# Side-chain changes in a minibinder against a GNAT family acetyltransferase

A phenylalanine on a helix of the target, flanked by a proline, a leucine and an isoleucine, gave this site a hydrophobic centre amid charged neighbours. The target was an acetyltransferase (GNAT) family protein from Pseudomonadota, and the binder was a 71-residue miniprotein.

Target sequence: MTSRRTTAPFRSYKPSDRDWIIRANVRHYERIDGFDPSFAEAVSKALDLLEERIDDDTSKFLIAEAGEIRRPVGCVFFSTERAAVGRLRLFYLEEPFRGLGIGRQMIEDLIGHAKTHDFEKILVSTFDRHEAACRLYRKLGFREMAKEPATAFGQLMFQIDFEKTLPDHPQ

Starting binder sequence: VELRYPPEVKDLDGREWFRVGFLVPFTEEEVDEIFTPDVYLDMEDGLVDAILSRSEYREVLARARAVLARR

Every structure and binding effect described here was computed, and none was measured. Each design was made from the incumbent, the best sequence up to that point, and compared with it.

## 1. Tyr40Met/Ala50Phe

As a result of Tyr40Met/Ala50Phe, much predicted affinity was lost, and no reliable complex emerged. In the starting binder, loop residue Tyr40 lay against target Ala8, Pro9, Glu65, Phe97 and Ile102 and hydrogen-bonded to the target backbone. Binder Ala50, in strand 4, only grazed target Leu100. Methionine lacks tyrosine's ring and hydroxyl, and phenylalanine needs far more room than alanine, so either change could have been responsible.

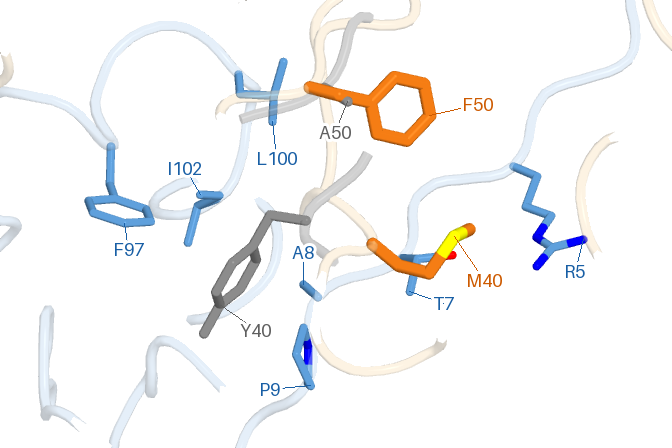
Tyr40Met/Ala50Phe laid onto the incumbent's pose, with old side chains gray, new ones orange and target residues, including Ala8, Phe97 and Leu100, blue. Throughout, dashed lines are the polar contacts of just the one model drawn; only those that persist from model to model count as bonds in the text.

## 2. Leu41Phe/Glu44Leu

The Leu41Phe/Glu44Leu variant was predicted to bind far worse, and its placement was uncertain. Both positions lay in binder strand 3, where Leu41 had paired its backbone with target Thr7 and Glu44 had formed a salt bridge with target Arg4. Leucine cannot keep that bridge, and a bulky ring may have disturbed the pairing, but the effects were not separated.

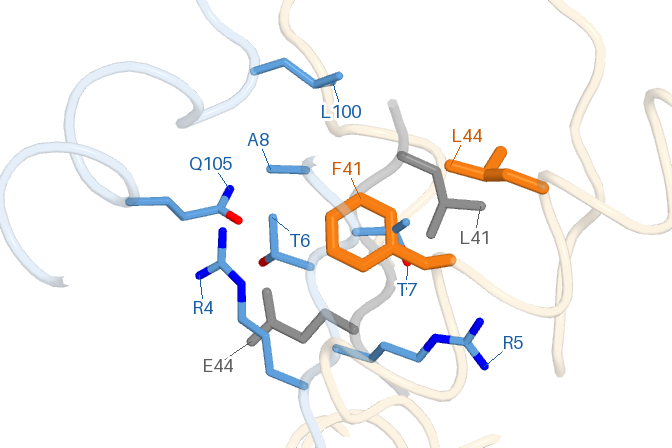
Leu41Phe/Glu44Leu laid onto the incumbent's pose, with target Arg4 through Ala8.

## 3. Arg19Glu

With Arg19Glu in place, predicted binding fell steeply, leaving no dependable model of the complex. Binder Arg19, in strand 2, had rested against target Leu100. Glutamate is shorter and oppositely charged, which suggested that the position needed arginine's reach or its hydrogen-bond donors.

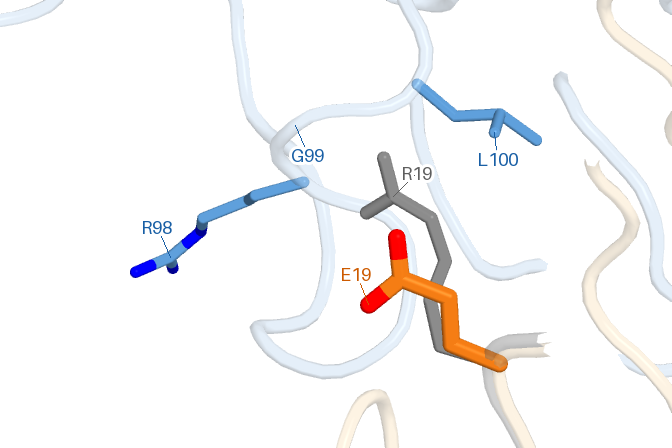
Arg19Glu laid onto the incumbent's pose, with target Arg98, Gly99 and Leu100.

## 4. Thr36Pro/Ile51Ala

Against the target, the Thr36Pro/Ile51Ala variant was predicted to perform far better than the incumbent, and both changes were carried forward. In binder strand 4, Ile51 had contacted target Phe97 and Leu100, whereas alanine retained Phe97 alone. Binder loop position 36 made no lasting contact before or after. Elsewhere, binder Leu12 gained contacts with target Arg27 and Tyr92, while binder Asp13 lost its salt bridge to target Arg71. A smaller side chain may have let the sheet settle differently, or proline may have stiffened the loop.

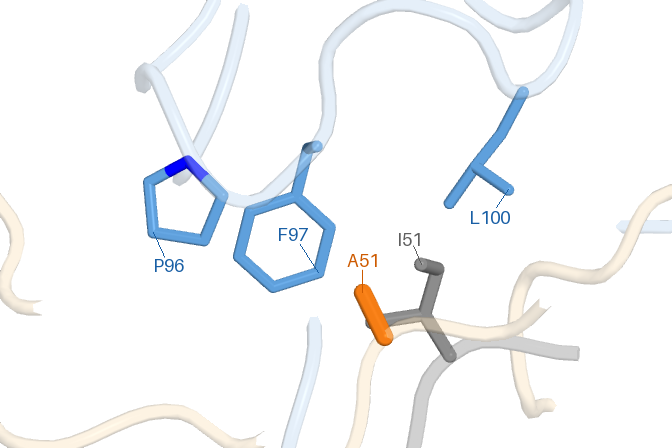
Ile51Ala with target Pro96, Phe97 and Leu100.

## 5. Glu28Gly/Leu41Asn

For the Glu28Gly/Leu41Asn variant, the modelled interface bound far worse and had no well-defined arrangement. In the incumbent, binder Glu28 only brushed target Ser3, and binder Leu41 lay loosely by target Arg5, Thr6 and Leu100. Such marginal contacts did not explain the loss. Glycine may have destabilized helix 1, or asparagine strand 3.

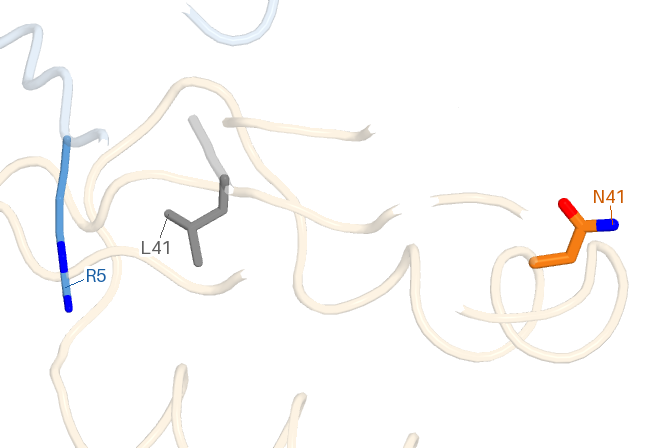
Leu41Asn laid onto the incumbent's pose, with target Arg5.

## 6. Val31Asp/Ser53Thr

For Val31Asp/Ser53Thr, the prediction was that binding went sharply down, and the binder could not be placed reliably. Binder Ser53, in strand 4, had hydrogen-bonded to target Glu68, while binder Val31, in helix 1, scarcely reached target Arg5. Threonine keeps a hydroxyl but adds a branch, and a charge in place of valine could have upset the binder's own packing.

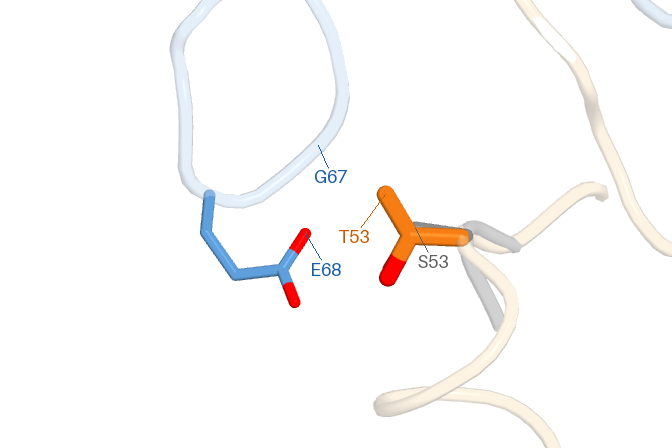
Ser53Thr laid onto the incumbent's pose, with target Gly67 and Glu68.

## 7. Arg15Pro/Tyr40Ala

As a result of Arg15Pro/Tyr40Ala, predicted affinity was reduced. Binder Tyr40 had contacted target Ala8, Phe10, Ala66, Phe97 and Ile102 and hydrogen-bonded to the backbone of target Glu65. Alanine reached only Phe97. Binder Pro15, in strand 2, gave up arginine's contact with target Arg71. The missing ring was a plausible cause, although proline also suits strands poorly.

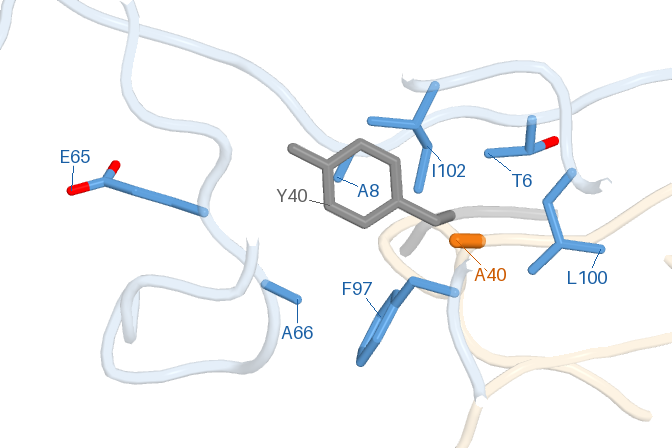
Tyr40Ala with target Ala8, Glu65, Ala66, Phe97 and Ile102.

## 8. Val9Trp/Ser53Tyr

The Val9Trp/Ser53Tyr variant was expected to bind the target worse. In binder strand 1, Val9 had touched target Pro96, and tryptophan extended this to target Arg27 and Glu94. Binder Tyr53 leaned on target Ile69 in place of serine's hydrogen bond to target Glu68. Binder Leu12 meanwhile lost its contacts with target Arg27 and Tyr92, suggesting that the larger rings made their contacts at the expense of existing ones.

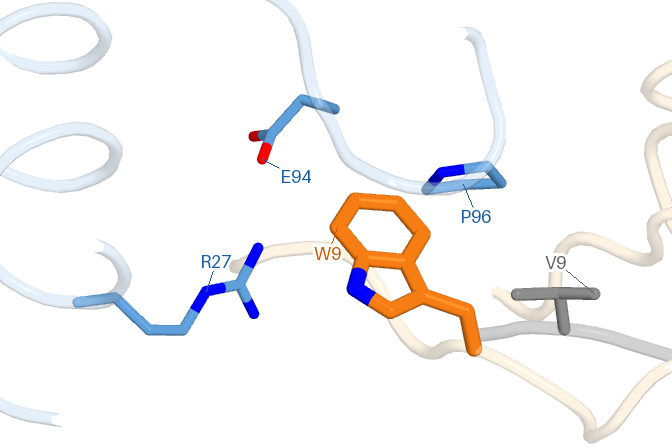
Val9Trp with target Arg27, Glu94 and Pro96.

## 9. Glu28His/Ala50Glu

With Glu28His/Ala50Glu in place, computed binding fell a long way, and no credible complex was obtained. Binder Glu28 and Ala50 had only skimmed target Ser3 and Leu100, respectively, so lost contacts offered little explanation. As in design 1, a larger residue at position 50 may have lacked room, although neither design tested that alone.

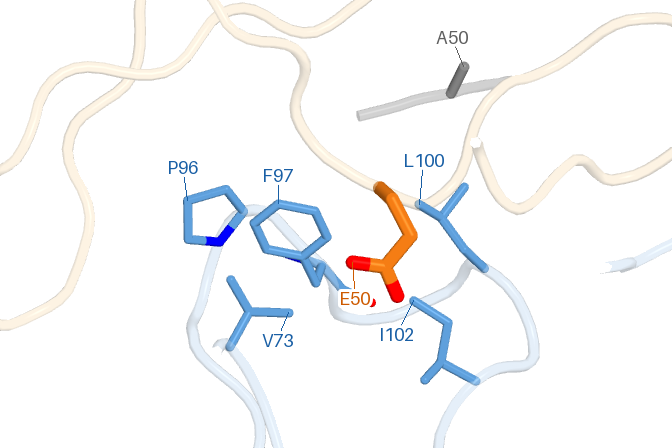
Ala50Glu laid onto the incumbent's pose, with target Pro96, Phe97 and Leu100.

## 10. Arg19Thr

The Arg19Thr variant was predicted to perform far worse than the incumbent. There, binder Arg19 hydrogen-bonded to the backbone of target Pro96 and Arg98 and lay along target Leu100. Threonine made only glancing contact with Pro96. A short, branched side chain apparently could not replace arginine's long stem and the donors it offers to backbone carbonyls.

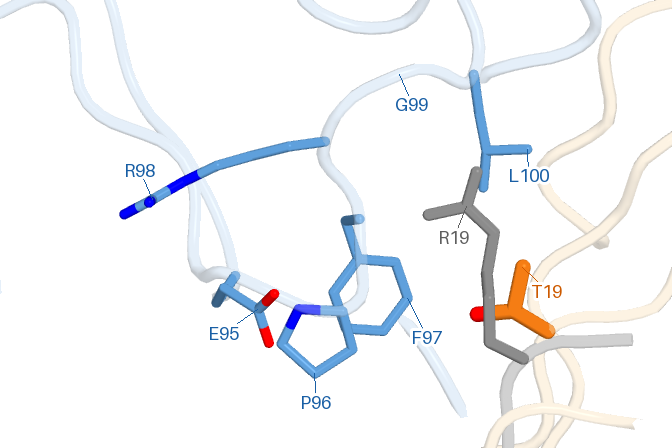
Arg19Thr with target Glu95 through Leu100.

## 11. Asp32Glu

For the Asp32Glu variant, the modelled interface bound about as before, and the incumbent stayed. Binder Asp32, in helix 1, had formed a salt bridge with target Arg5, whereas the longer glutamate found no steady partner. The bridge therefore seemed to contribute little, as is common for ion pairs exposed to water.

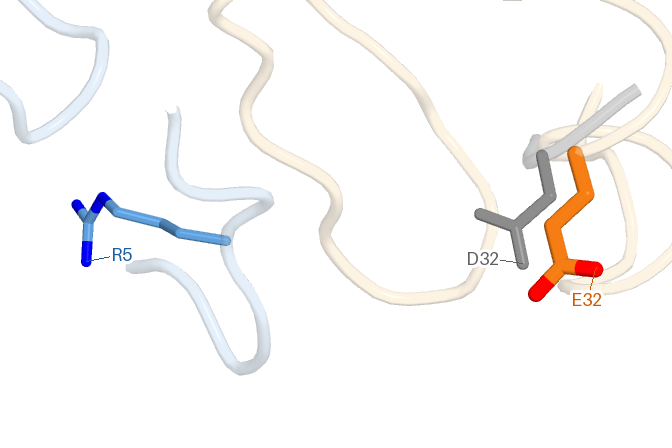
Asp32Glu with target Arg5.

## 12. Arg15Val

For Arg15Val, predicted binding was essentially flat, and the change was not kept. Binder Arg15 had touched target Arg71 while holding its positive charge near both that residue and target Arg23. Valine preserved the contact without the charge, so relieving the repulsion appeared insufficient for a gain.

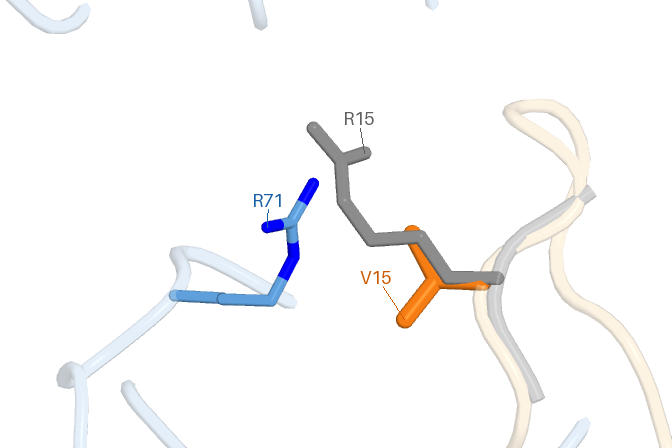
Arg15Val with target Arg71.

## 13. Glu44Asp/Ser53Asp

As a result of Glu44Asp/Ser53Asp, predicted affinity was neither appreciably gained nor lost, and the incumbent remained. Binder position 44 stayed at the fringe, by target Ser3. Binder Asp53 touched target Gly67 and hydrogen-bonded to the backbone of target Glu68, but brought a like charge near that glutamate. Binder Tyr40 also lost its hydrogen bond to target Glu65. These effects may have cancelled.

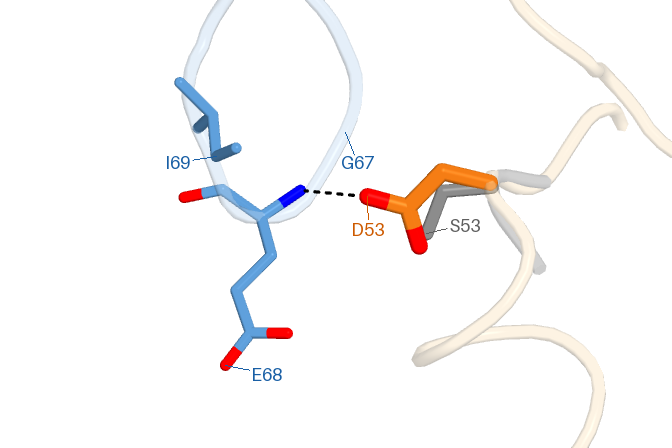
Ser53Asp with target Gly67, Glu68 and Ile69.

## 14. Lys10Tyr

The Lys10Tyr variant was predicted to bind better and became the incumbent. Binder Lys10, in strand 1, had hardly reached target Pro96, whereas tyrosine lay against target Glu95 and Pro96. Aromatic rings stack well on proline, which probably helped. Nearby, binder Asp13 regained its salt bridge to target Arg71, and binder Leu12 gained contact with target Pro96 while losing its backbone hydrogen bond to target Arg27.

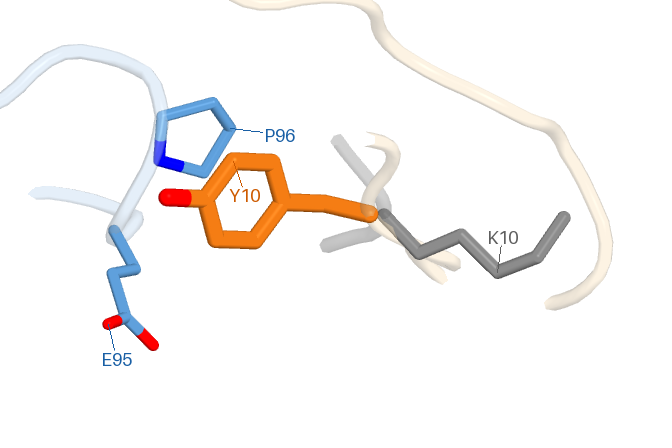
Lys10Tyr with target Glu95 and Pro96.

## 15. Arg19Asn

With Arg19Asn in place, predicted binding fell. Binder Asn19 still hydrogen-bonded to the backbone of target Pro96 but lacked arginine's contacts with target Arg98 and Leu100. The bond from binder Ser53 to target Glu68 also disappeared. The amide seemed to do part of arginine's job, consistent with a milder loss than glutamate or threonine had caused in earlier incumbents.

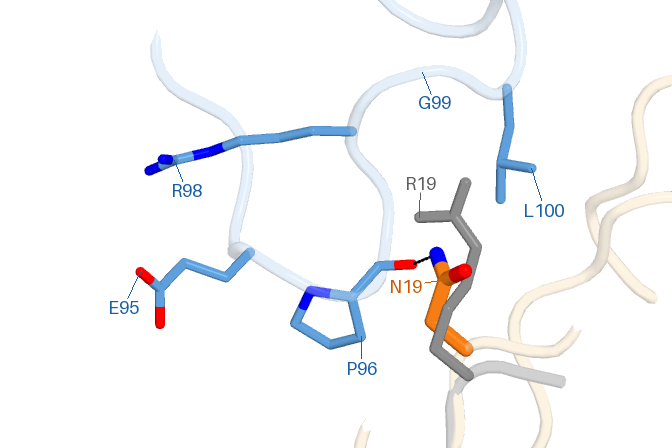
Arg19Asn with target Pro96, Arg98 and Leu100.

## 16. Pro36Glu/Ala51Met

Against the target, the Pro36Glu/Ala51Met variant was computed to perform far worse than the incumbent, with no trustworthy placement. In the incumbent, the backbone of binder Pro36 hydrogen-bonded to target Arg5, and binder Ala51 sat against target Phe97. Methionine may have crowded that ring, or glutamate may have loosened the loop. As in design 4, the positions changed together and their shares remained unknown.

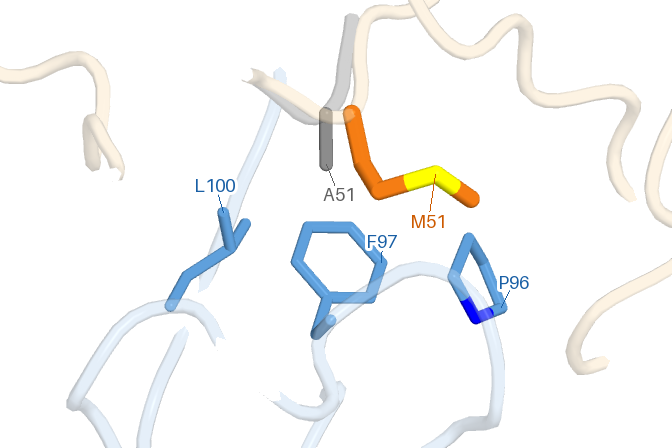
Ala51Met laid onto the incumbent's pose, with target Pro96, Phe97 and Leu100.

## 17. Pro37Ile

For the Pro37Ile variant, the modelled interface bound far worse. Binder Pro37 had only grazed target Arg5 and Thr7, and isoleucine stayed marginally in touch with Thr7, so local contacts did not account for the result. Elsewhere, binder Ser53 and Ser55 lost their hydrogen bonds to target Glu68. Proline may have held the loop before strand 3 in a shape that supported the wider interface.

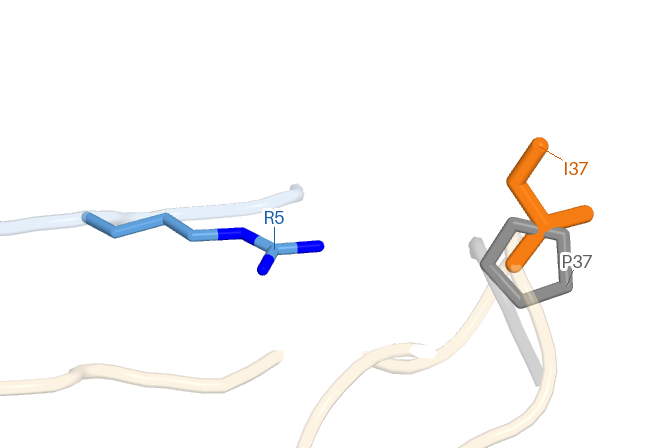
Pro37Ile with target Arg5.

## 18. Arg15Glu/Asp49Trp

For Arg15Glu/Asp49Trp, predicted binding was up, and both changes were kept. Binder Arg15 had rested on target Ile69, whereas glutamate formed a salt bridge with target Arg71. Binder position 49, in strand 4, only brushed target Leu100 before and after. Target Glu68 lost its hydrogen bond with binder Ser53, but also its like-charge approach to binder Glu56. Added attraction would fit the lack of gain from uncharged Val15, although a contribution from tryptophan could not be excluded.

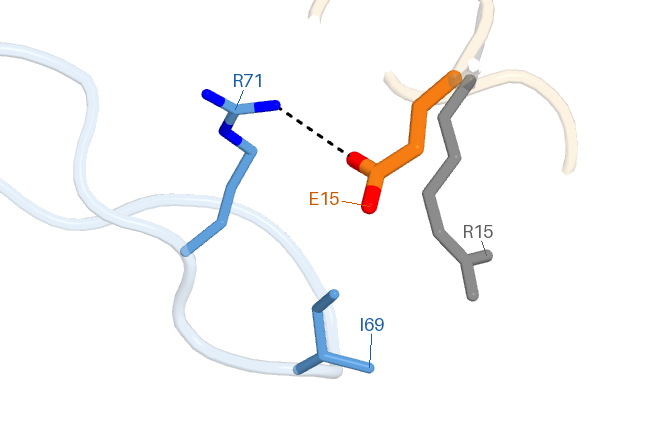
Arg15Glu with target Ile69 and Arg71.

## The final design

Design 18 was the best overall. It carried Lys10Tyr/Arg15Glu/Thr36Pro/Asp49Trp/Ile51Ala and was predicted to bind far better than the start, with a confidently modelled interface.

Final binder sequence: VELRYPPEVYDLDGEEWFRVGFLVPFTEEEVDEIFPPDVYLDMEDGLVWAALSRSEYREVLARARAVLARR

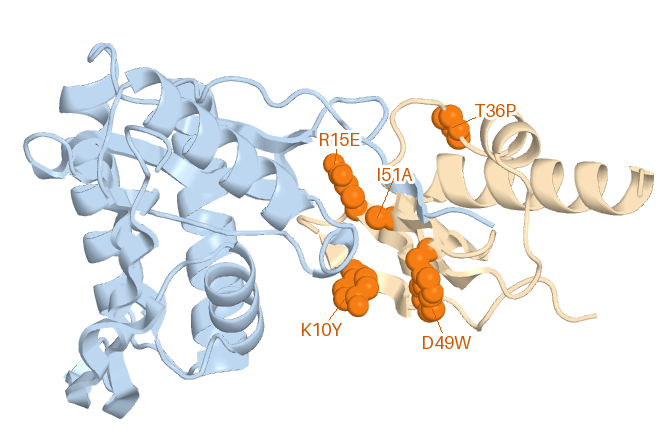
The final complex, with the target pale blue, the binder pale orange and side chains that differ from the start as orange spheres.

## What the target wanted from a binder

At the hydrophobic centre, the predictions favored tyrosine at binder position 40 and a small alanine at 51, both against target Phe97, although neither was tested alone. Single changes gave firmer support to an aromatic ring at binder position 10, over target Glu95 and Pro96, and to arginine at binder position 19, long enough to bond with the backbone of target Pro96 and Arg98.

Around this centre, binder Leu12 and Trp17 supplied further nonpolar contact, and acidic binder residues 13 and 15 met the basic patch around target Arg71. Binder Leu41, Met43 and Asp45 paired through their backbones with the target's N-terminal segment, following a loop in which proline was favored at position 37 and possibly at 36.

The predictions disfavored every replacement tried for binder Arg19 and Pro37. On the weaker evidence of paired changes, they also disfavored larger residues at binder positions 50 and 51, a charge at 31, and replacement of Glu28, Tyr40 or Leu41.